# Side-chain replacements in a nanobody directed at SdhE

The target is the FAD assembly factor SdhE from Roseobacteraceae.

Target sequence: MSESLEIRRKRLLMRSMRRGIREMDLMLGSYAGRVVPLMTERELDAYEDLLAENDRDLYQWAMCPAEAPPRFRRLIEEISNTFREHVTCF

Starting nanobody, numbered sequentially along the chain: QVQLVESGGGLVQPGGSLRLSCVDSRSSISRSIPNWYRQAPGKERELVAALLTSTSARYADSVKGRFTISRDNAKNTVYLQMRDLKPEDTAVYYCNLFNVRRFEDGPWGQGTQVTVSS

Backbone model:
């Protein structure tokens, strides 16, 4: 039985908000909280692939999006911009 | 005591346009993600737009290309410009401010009714 879109979105939201490190929770959760509910299935596929990457790489790419793999660069830029505008001071 | 006040709704013909406004007297919209929901009779409230940054927004597929979310920080106001309205857009529209640290919306206002009917 295939996973419903609603259940998938809830699962991916949980994976974004519960990384286990506060900064990672904030970075991914601040983005996912309003983007994941609006993603198409194809966008969710790409986001799920991103979430499978380790947190050290994700954080490093968010700080320098030019270093992100091309397949993730647009997502990383959106995540980074959202995090910088609303969560971090600088 | 005033939180979020939605306005700008009304009765409009299919294909018409409306601009909804949402005023937050507490003036913290720049540190939250403004969003719009709608709720049709007998249905659950659904997210239709989110303003991720000053230059980036996301939309539900059903409104993409027809709705635009924006803000005016000087007026503490969030807007939803709706174009090419359809009967399916008939709903009460609510704005909210998503708290990016707690991952939750704030208290709900009364909303503003949009009715699209010929």
């Amino acid at each position: 039985m295939s996973e419903s879109l609603e259940i998938r979105r809830k699962r991916l939201l949980m994976r974004s908000m519960r990384r286990g490190i506060r900064e990672m929770d904030l970075m991914l959760g601040s983005y996912a909280g309003r983007v994941v509910p609006l993603m198409t299935e194809r966008e969710l596929d790409a986001y799920e692939d991103l979430l499978a990457e380790n947190d050290r790489d994700l954080y490093q790419w968010a700080m320098c999006p030019a270093e992100a793999p091309p397949r993730f660069r647009r997502l990383i830029e959106e995540i980074s911009n959202t995090f910088r505008e609303h969560v971090t001071c600088f | 005591q005033v939180q979020l006040v939605e306005s700008g709704g009304g009765l409009v013909q299919p294909g018409g346009s409306l601009r909804l406004s949402c005023v937050d007297s507490r003036s913290s919209i720049s540190r939250s993600i403004p969003n719009w929901y709608r709720q049709a009779p007998g249905k659950e409230r659904e997210l239709v737009a989110a303003l991720l940054t000053s230059t980036s927004a996301r939309y539900a597929d059903s409104v993409k290309g027809r709705f635009t979310i924006s803000r005016d920080n000087a007026k503490n106001t969030v807007y939803l410009q709706m174009r090419d309205l359809k009967p399916e857009d008939t709903a009460v529209y609510y704005c909210n401010l998503f708290n990016v640290r707690r991952f939750e919306d704030g208290p709900w206002g009364q909303g503003t009714q949009v009715t699209v009917s010929s």

All structures and binding outcomes described here are computed predictions, and none is an experimental measurement.

## 1. S30D and R58L

When S30D and R58L are applied to the nanobody, contact with the target is predicted to weaken. In CDR1, S30 makes a backbone hydrogen bond to target H86, which aspartate only grazes. In CDR2, leucine keeps the contacts of R58 with target V35 and L38 but cannot reproduce its hydrogen bond to Y31 or its salt bridges to E43 and E78. Either loss may be responsible. The starting nanobody remains the parent sequence, the best so far and the basis of the next design.

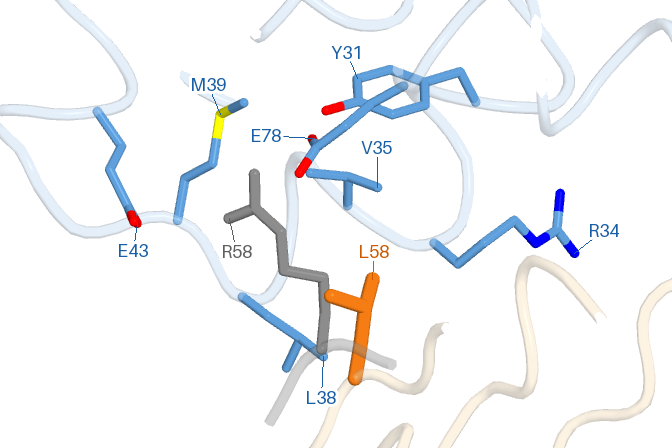
R58L near target Y31, E43 and E78, with the old side chain gray, the new one orange and target residues blue. Each close-up shows one of several predicted models, with close polar atoms joined by dashes; the text goes by what most predictions agree on, which may be fewer bonds.

## 2. T53S, S54R and V100I

For T53S, S54R and V100I, the prediction is a large setback. The CDR2 replacements preserve contact with target N81 and E85, including the backbone hydrogen bond to E85. In CDR3, V100 rests against target S30, H86 and V87, and isoleucine loses V87. The longer side chain may fit poorly, although its effect is not isolated.

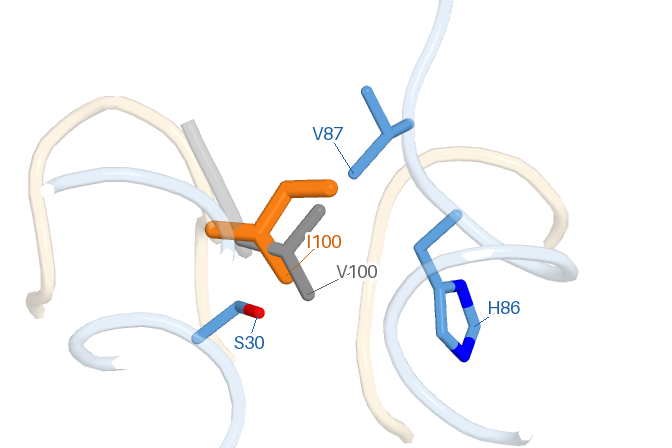
V100I beside target S30, H86 and V87.

## 3. S30A, L52H and R58G

The S30A, L52H, R58G variant is expected to bind much less tightly than the parent sequence. It cannot be placed reliably on the target, so its contacts are unknown. Plausibly, a polar histidine suits target V35 less well than CDR2 L52 does, while glycine forfeits the salt bridges of R58.

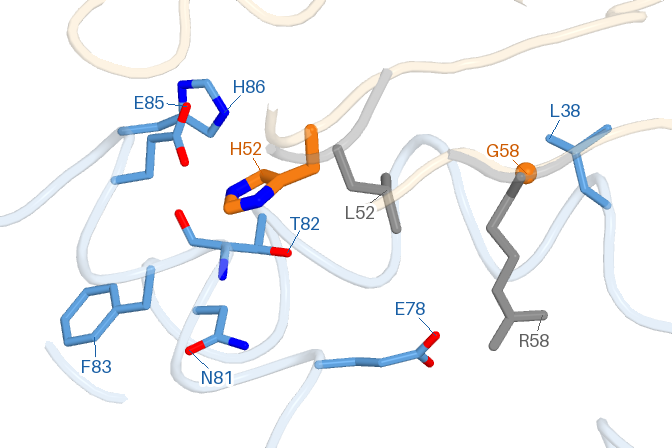
L52H and R58G laid onto the earlier pose, near target L38, E78 and H86.

## 4. S30R and F103W

In the model, what S30R and F103W do is reduce binding sharply. R30 lacks the backbone hydrogen bond to target H86. In CDR3, F103 lies against target M17, L26 and G29, whereas tryptophan exchanges L26 for D25. Trading a hydrophobic neighbor for a charged one may suit an aromatic ring poorly, but either replacement could account for the decline.

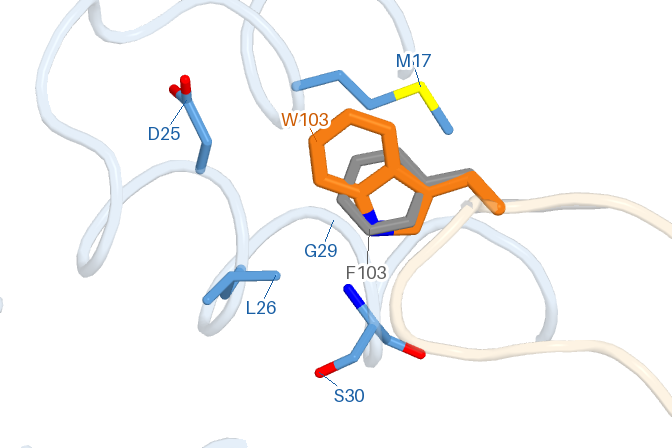
F103W among target M17, D25, L26 and G29.

## 5. Y59V

When Y59V is applied, modelled binding weakens. Both side chains at this CDR2 position merely brush target L38, so the effect is probably indirect. Neighboring R58 loses its hydrogen bond to target Y31, and nanobody E44 now lies near the like-charged target E6, though neither change is a demonstrated cause.

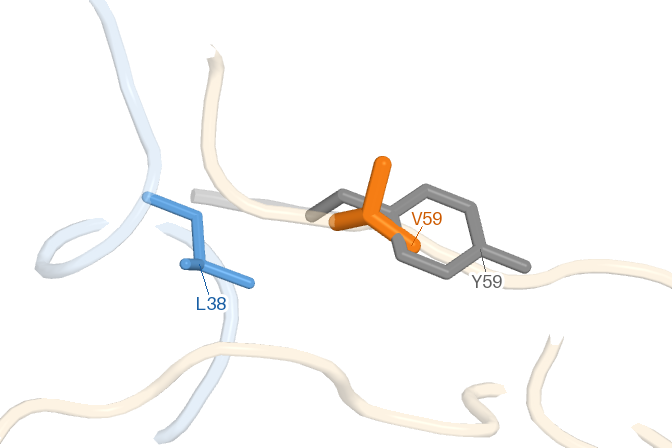
Y59V beside target L38.

## 6. D105E

The computed result for D105E is a roughly neutral change, and the parent sequence is kept. D105 in CDR3 forms a salt bridge with target R34, which the longer glutamate does not maintain. Hydrogen bonds from nanobody Y37, L52 and R58 also disappear, while F98 and F103 gain contact with target S30. The new packing may compensate, or these polar bonds may contribute little.

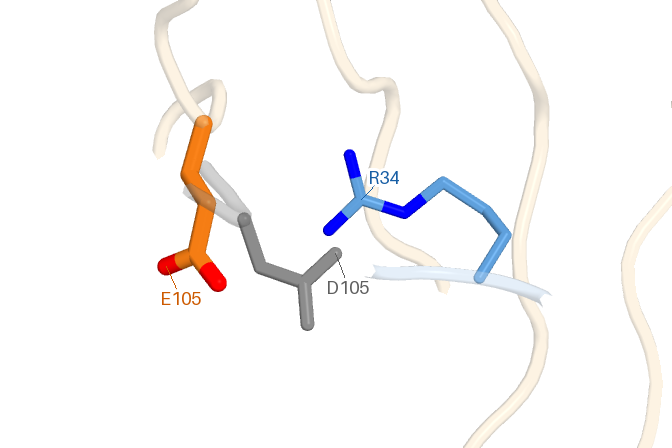
D105E beside target R34.

## 7. I33T and N35H

The I33T, N35H variant is predicted to bind less tightly than the parent sequence. In CDR1, I33 contacts target R34 and H86, whereas the smaller, polar threonine only skims N81. H35 keeps the asparagine's contact with target R34 and adds a hydrogen bond. However, the nanobody shifts, and L52 loses its backbone bond to target H86, suggesting that the added bond does not repay the rearrangement.

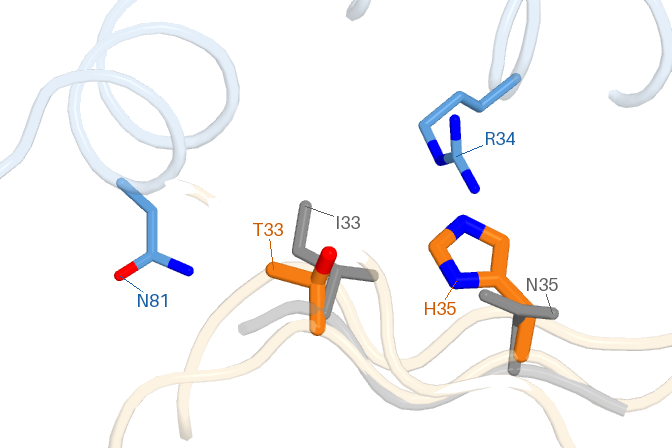
I33T and N35H near target R34 and N81, with the old binder laid onto the new pose.

## 8. R31K and S32G

What R31K and S32G do, according to the prediction, is boost binding, and this design becomes the parent sequence. Both original CDR1 residues only graze target H86; G32 still does, and K31 has no stable partner. The contacts do not explain the gain. Glycine may let the loop adopt a more favorable backbone conformation.

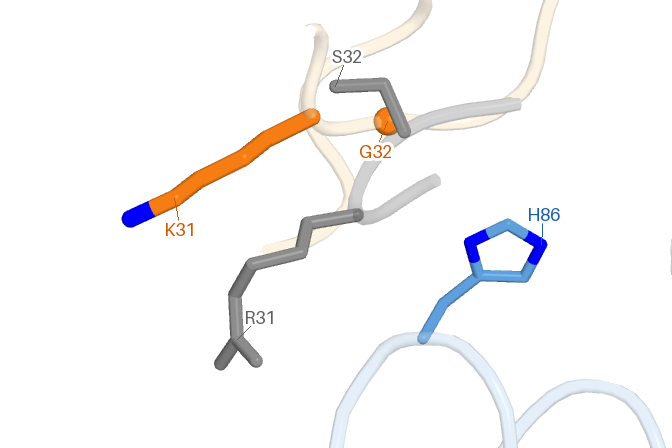
R31K and S32G near target H86.

## 9. L52T and F98Q

When L52T and F98Q are applied, predicted contact with the target weakens greatly, and no reliable binding orientation emerges. In the parent sequence, L52 meets target V35 and bonds to H86 through the backbone, while F98 in CDR3 covers target G33 and R34. Making both side chains polar probably removes too much hydrophobic surface.

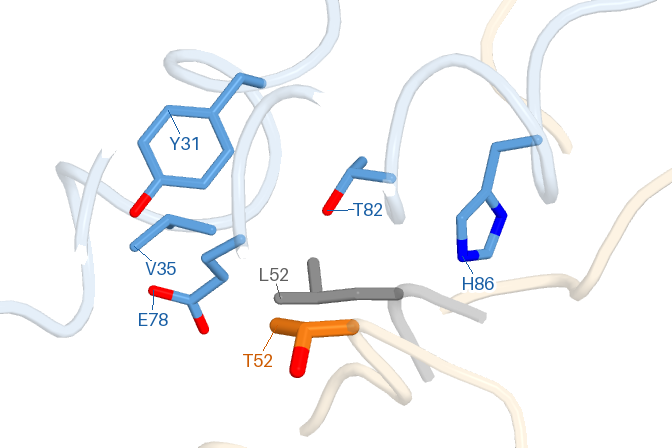
L52T near target Y31, V35, T82 and H86.

## 10. G32P, T53K and R101Y

For G32P, T53K and R101Y, the model indicates a major setback. P32 gains a backbone hydrogen bond to target H86, while K53 keeps the threonine's contact with E85 but loses N81. In CDR3, tyrosine preserves contact with target L26 and exchanges the arginine's hydrogen bonds to R22 and V87 for bonds to T88. Nanobody S54 also loses its backbone bond to target E85. New hydrogen bonds thus do not guarantee improvement, and the cost cannot be assigned to one replacement.

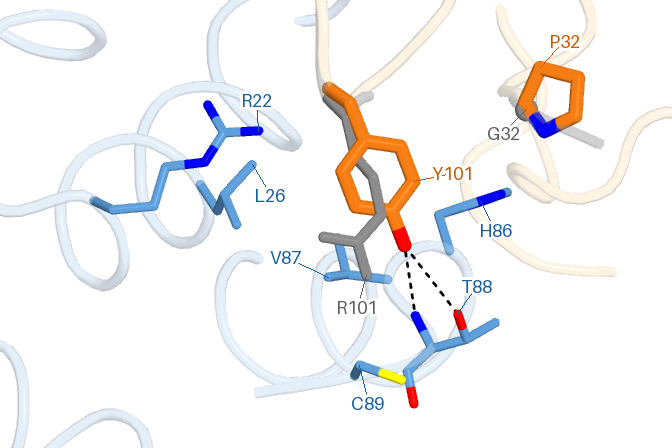
R101Y and G32P near target L26, H86, V87 and T88.

## 11. A50V

The A50V variant is expected to bind more tightly than the parent sequence, which it succeeds. Alanine at this CDR2 position scarcely reaches target R34 and L38, but valine settles against both. Nearby, L52 gains contact with target Y31 and T82, and S54 adds a hydrogen bond to E85. The extra methyl groups appear to fill spare space and help seat the loop.

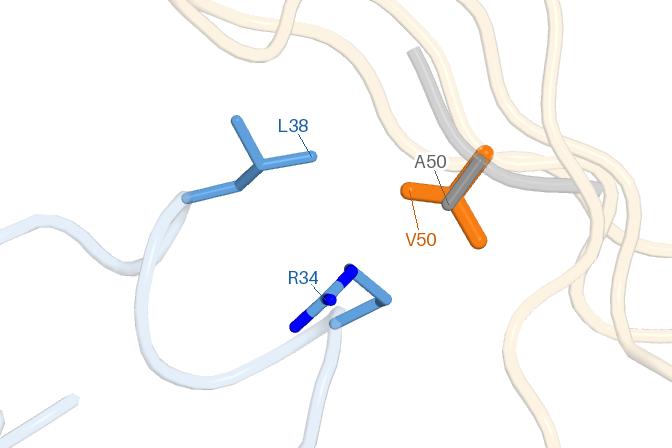
A50V against target R34 and L38.

## 12. S56V and F98Q

What S56V and F98Q do is reduce predicted binding substantially. In CDR2, position 56 only brushes target E78 in either form. Q98 forms a hydrogen bond to target R34 but gives up the phenylalanine's contact with G33, and R101 loses its hold on target L26 and V87. Glycine leaves a helix surface exposed, which a flat ring may cover better than an amide, although F98Q is not tested alone.

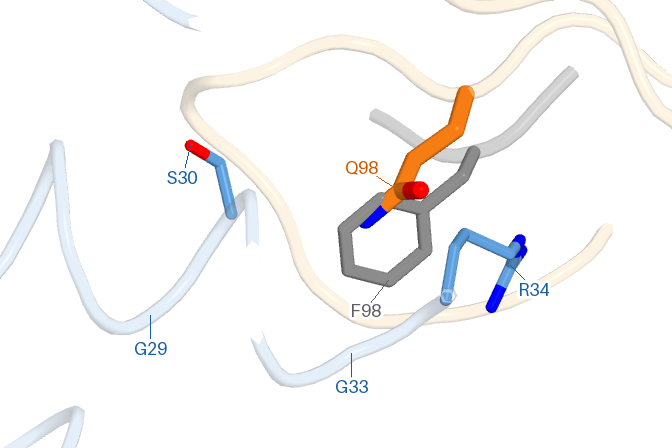
F98Q near target G33 and R34.

## 13. F98W

When F98W is applied, binding is predicted to weaken markedly. Tryptophan retains target R34 but contacts T82 in place of G33. The nanobody shifts, separating I33 from target H86 and framework residues Y37 and L47 from R34. Aromatic character alone therefore seems insufficient, and the larger ring probably does not fit the original arrangement.

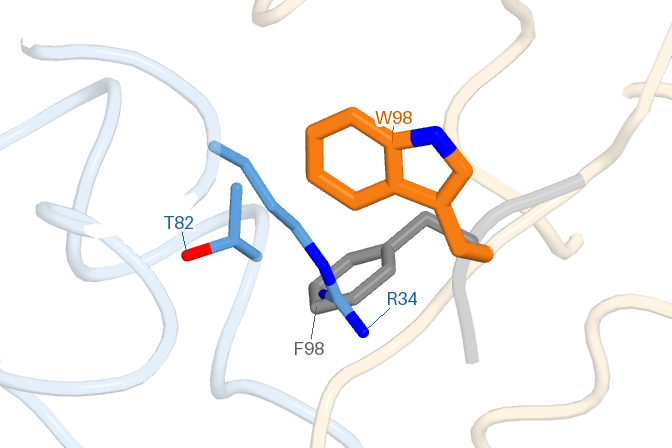
F98W near target R34 and T82, with the old binder laid onto the new pose.

## 14. V50I and F98L

The computed result for V50I and F98L is a setback. Although larger than valine, I50 loses target R34 and hardly reaches L38. L98 keeps target R34 but loses G33, as glutamine and tryptophan do. The nanobody again shifts, and L52 leaves target Y31 and T82. Shape appears to matter as well as hydrophobicity, though the two replacements cannot be separated.

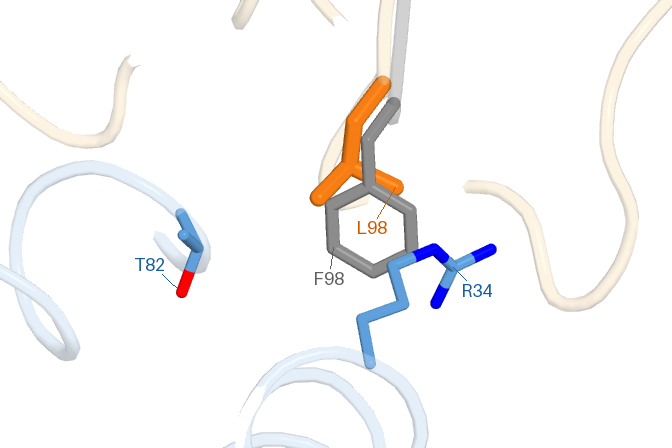
F98L near target R34 and T82, with the old binder laid onto the new pose.

## 15. S54G

The S54G variant is predicted to bind far less tightly than the parent sequence. Glycine keeps the backbone hydrogen bond to target E85 but lacks the serine's side-chain bond. Nanobody L52 and R58 also lose contact with target Y31. Beyond the missing hydroxyl, glycine's flexibility may unsettle CDR2.

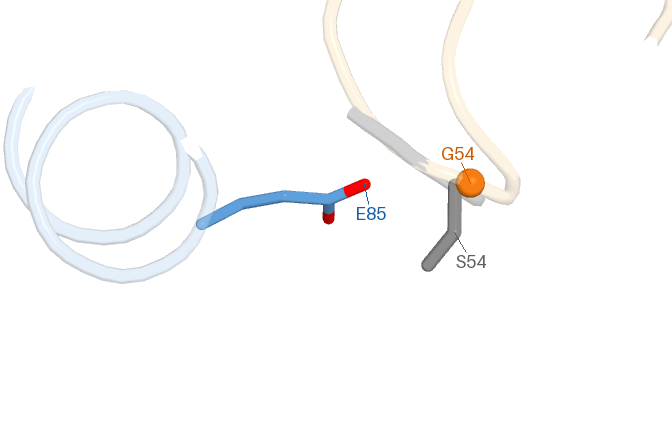
S54G beside target E85.

## 16. R101I and F103R

In the model, what R101I and F103R do is reduce binding severely. I101 escapes the like charge of target R22 and touches V87, but loses L26 and the hydrogen bond to the V87 backbone. R103 gains a salt bridge with target D25 while abandoning M17 and L26. The improved charge pairing apparently cannot offset uncovering this hydrophobic patch.

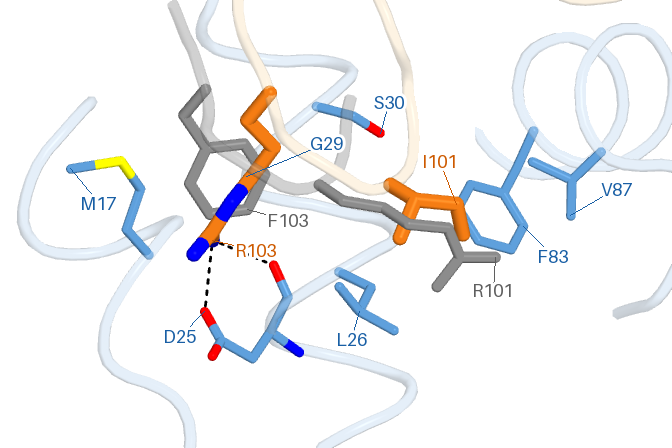
F103R and R101I near target M17, D25, L26 and V87.

## 17. R58Q and V100L

When R58Q and V100L are applied, predicted binding weakens greatly, and the model finds no dependable placement. Neutral glutamine cannot form the salt bridges of R58 with target E43 and E78, and leucine may crowd the site that V100 occupies against target S30, H86 and V87. Both explanations are conjectural.

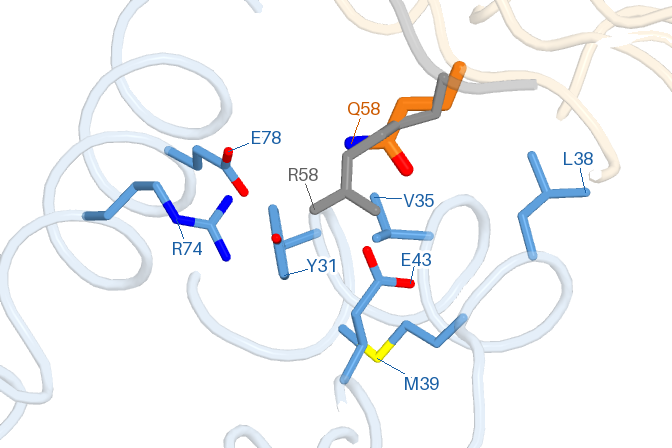
R58Q near target Y31, E43 and E78.

## 18. Y59P

For Y59P, the prediction is an approximately neutral change, so the parent sequence stands. Proline, like tyrosine, only grazes target L38. R58 gives up its bonds to target Y31 and E78, but escapes the like-charged R74 and gains packing and a hydrogen bond at L38. This exchange may balance out. Because the Y31 bond is lost here too, its loss alone is unlikely to explain Y59V.

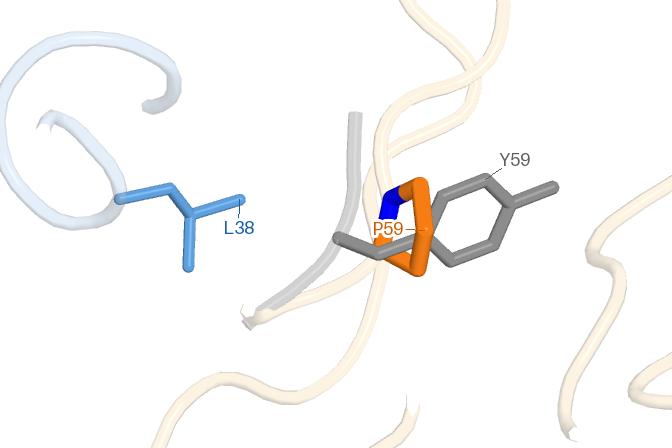
Y59P beside target L38.

## 19. K31R, S54R and A57T

The K31R, S54R, A57T variant is expected to bind more tightly than the parent sequence and is adopted. Position 31 reverts to its starting residue, and neither it nor CDR2 position 57 has a stable target contact before or after. R54 keeps only the backbone hydrogen bond to target E85, while R58 loses both its salt bridge to E43 and its proximity to R74. These contacts do not clearly explain the gain. They do suggest that the serine hydroxyl is dispensable, favoring flexibility as the explanation for S54G, and that S54R is not inherently responsible for the setback in design 2.

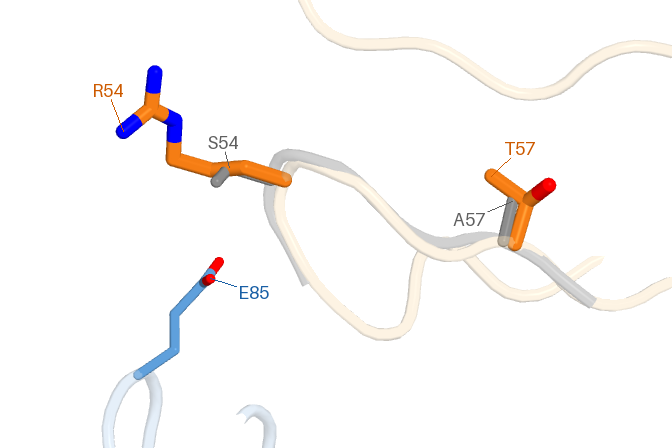
S54R and A57T, with target E85.

## The best design and what the target favors

Design 19 is the best overall. It carries S32G, A50V, S54R and A57T, has a confidently modelled interface, and is predicted to bind far better than the starting nanobody.

Final sequence: QVQLVESGGGLVQPGGSLRLSCVDSRSSISRGIPNWYRQAPGKERELVAVLLTRTSTRYADSVKGRFTISRDNAKNTVYLQMRDLKPEDTAVYYCNLFNVRRFEDGPWGQGTQVTVSS

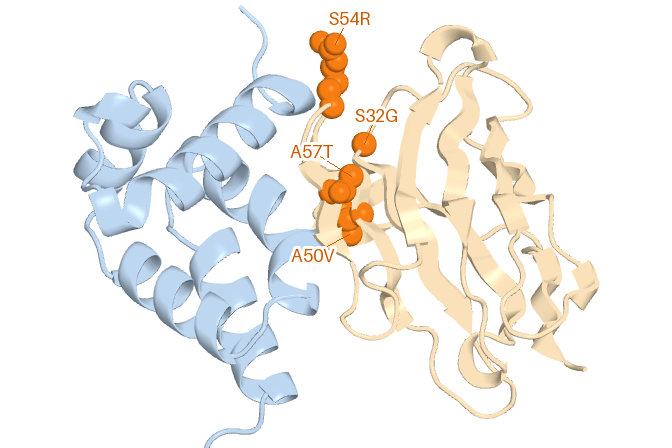
The final complex, with the target pale blue, the binder pale orange and side chains that differ from the start shown as orange spheres.

The predictions favor close hydrophobic packing on the helical surface of SdhE. Target R34 is central, surrounded by nanobody Y37, L47, V50, F98 and D105. The clearest evidence supports valine over alanine at position 50 and phenylalanine over tryptophan at 98, where the ring also covers target G33. The D105 salt bridge appears less critical.

Around target N81, T82, E85 and H86, the favored nanobody keeps I33, L52 and T53, with backbone hydrogen bonds from positions 52 and 54. Position 54 accepts serine or arginine but not glycine, and R58 offers a positive charge to target E78. In CDR3, compact V100 meets target S30, H86 and V87, while R101 and F103 cover L26 and its surroundings. Support for most of these residues comes from combined replacements and is therefore provisional.

Overall, the predictions favor filling small gaps and disfavor oversized side chains at closely fitted positions, a more flexible CDR2, and new polar bonds gained at the expense of hydrophobic contact.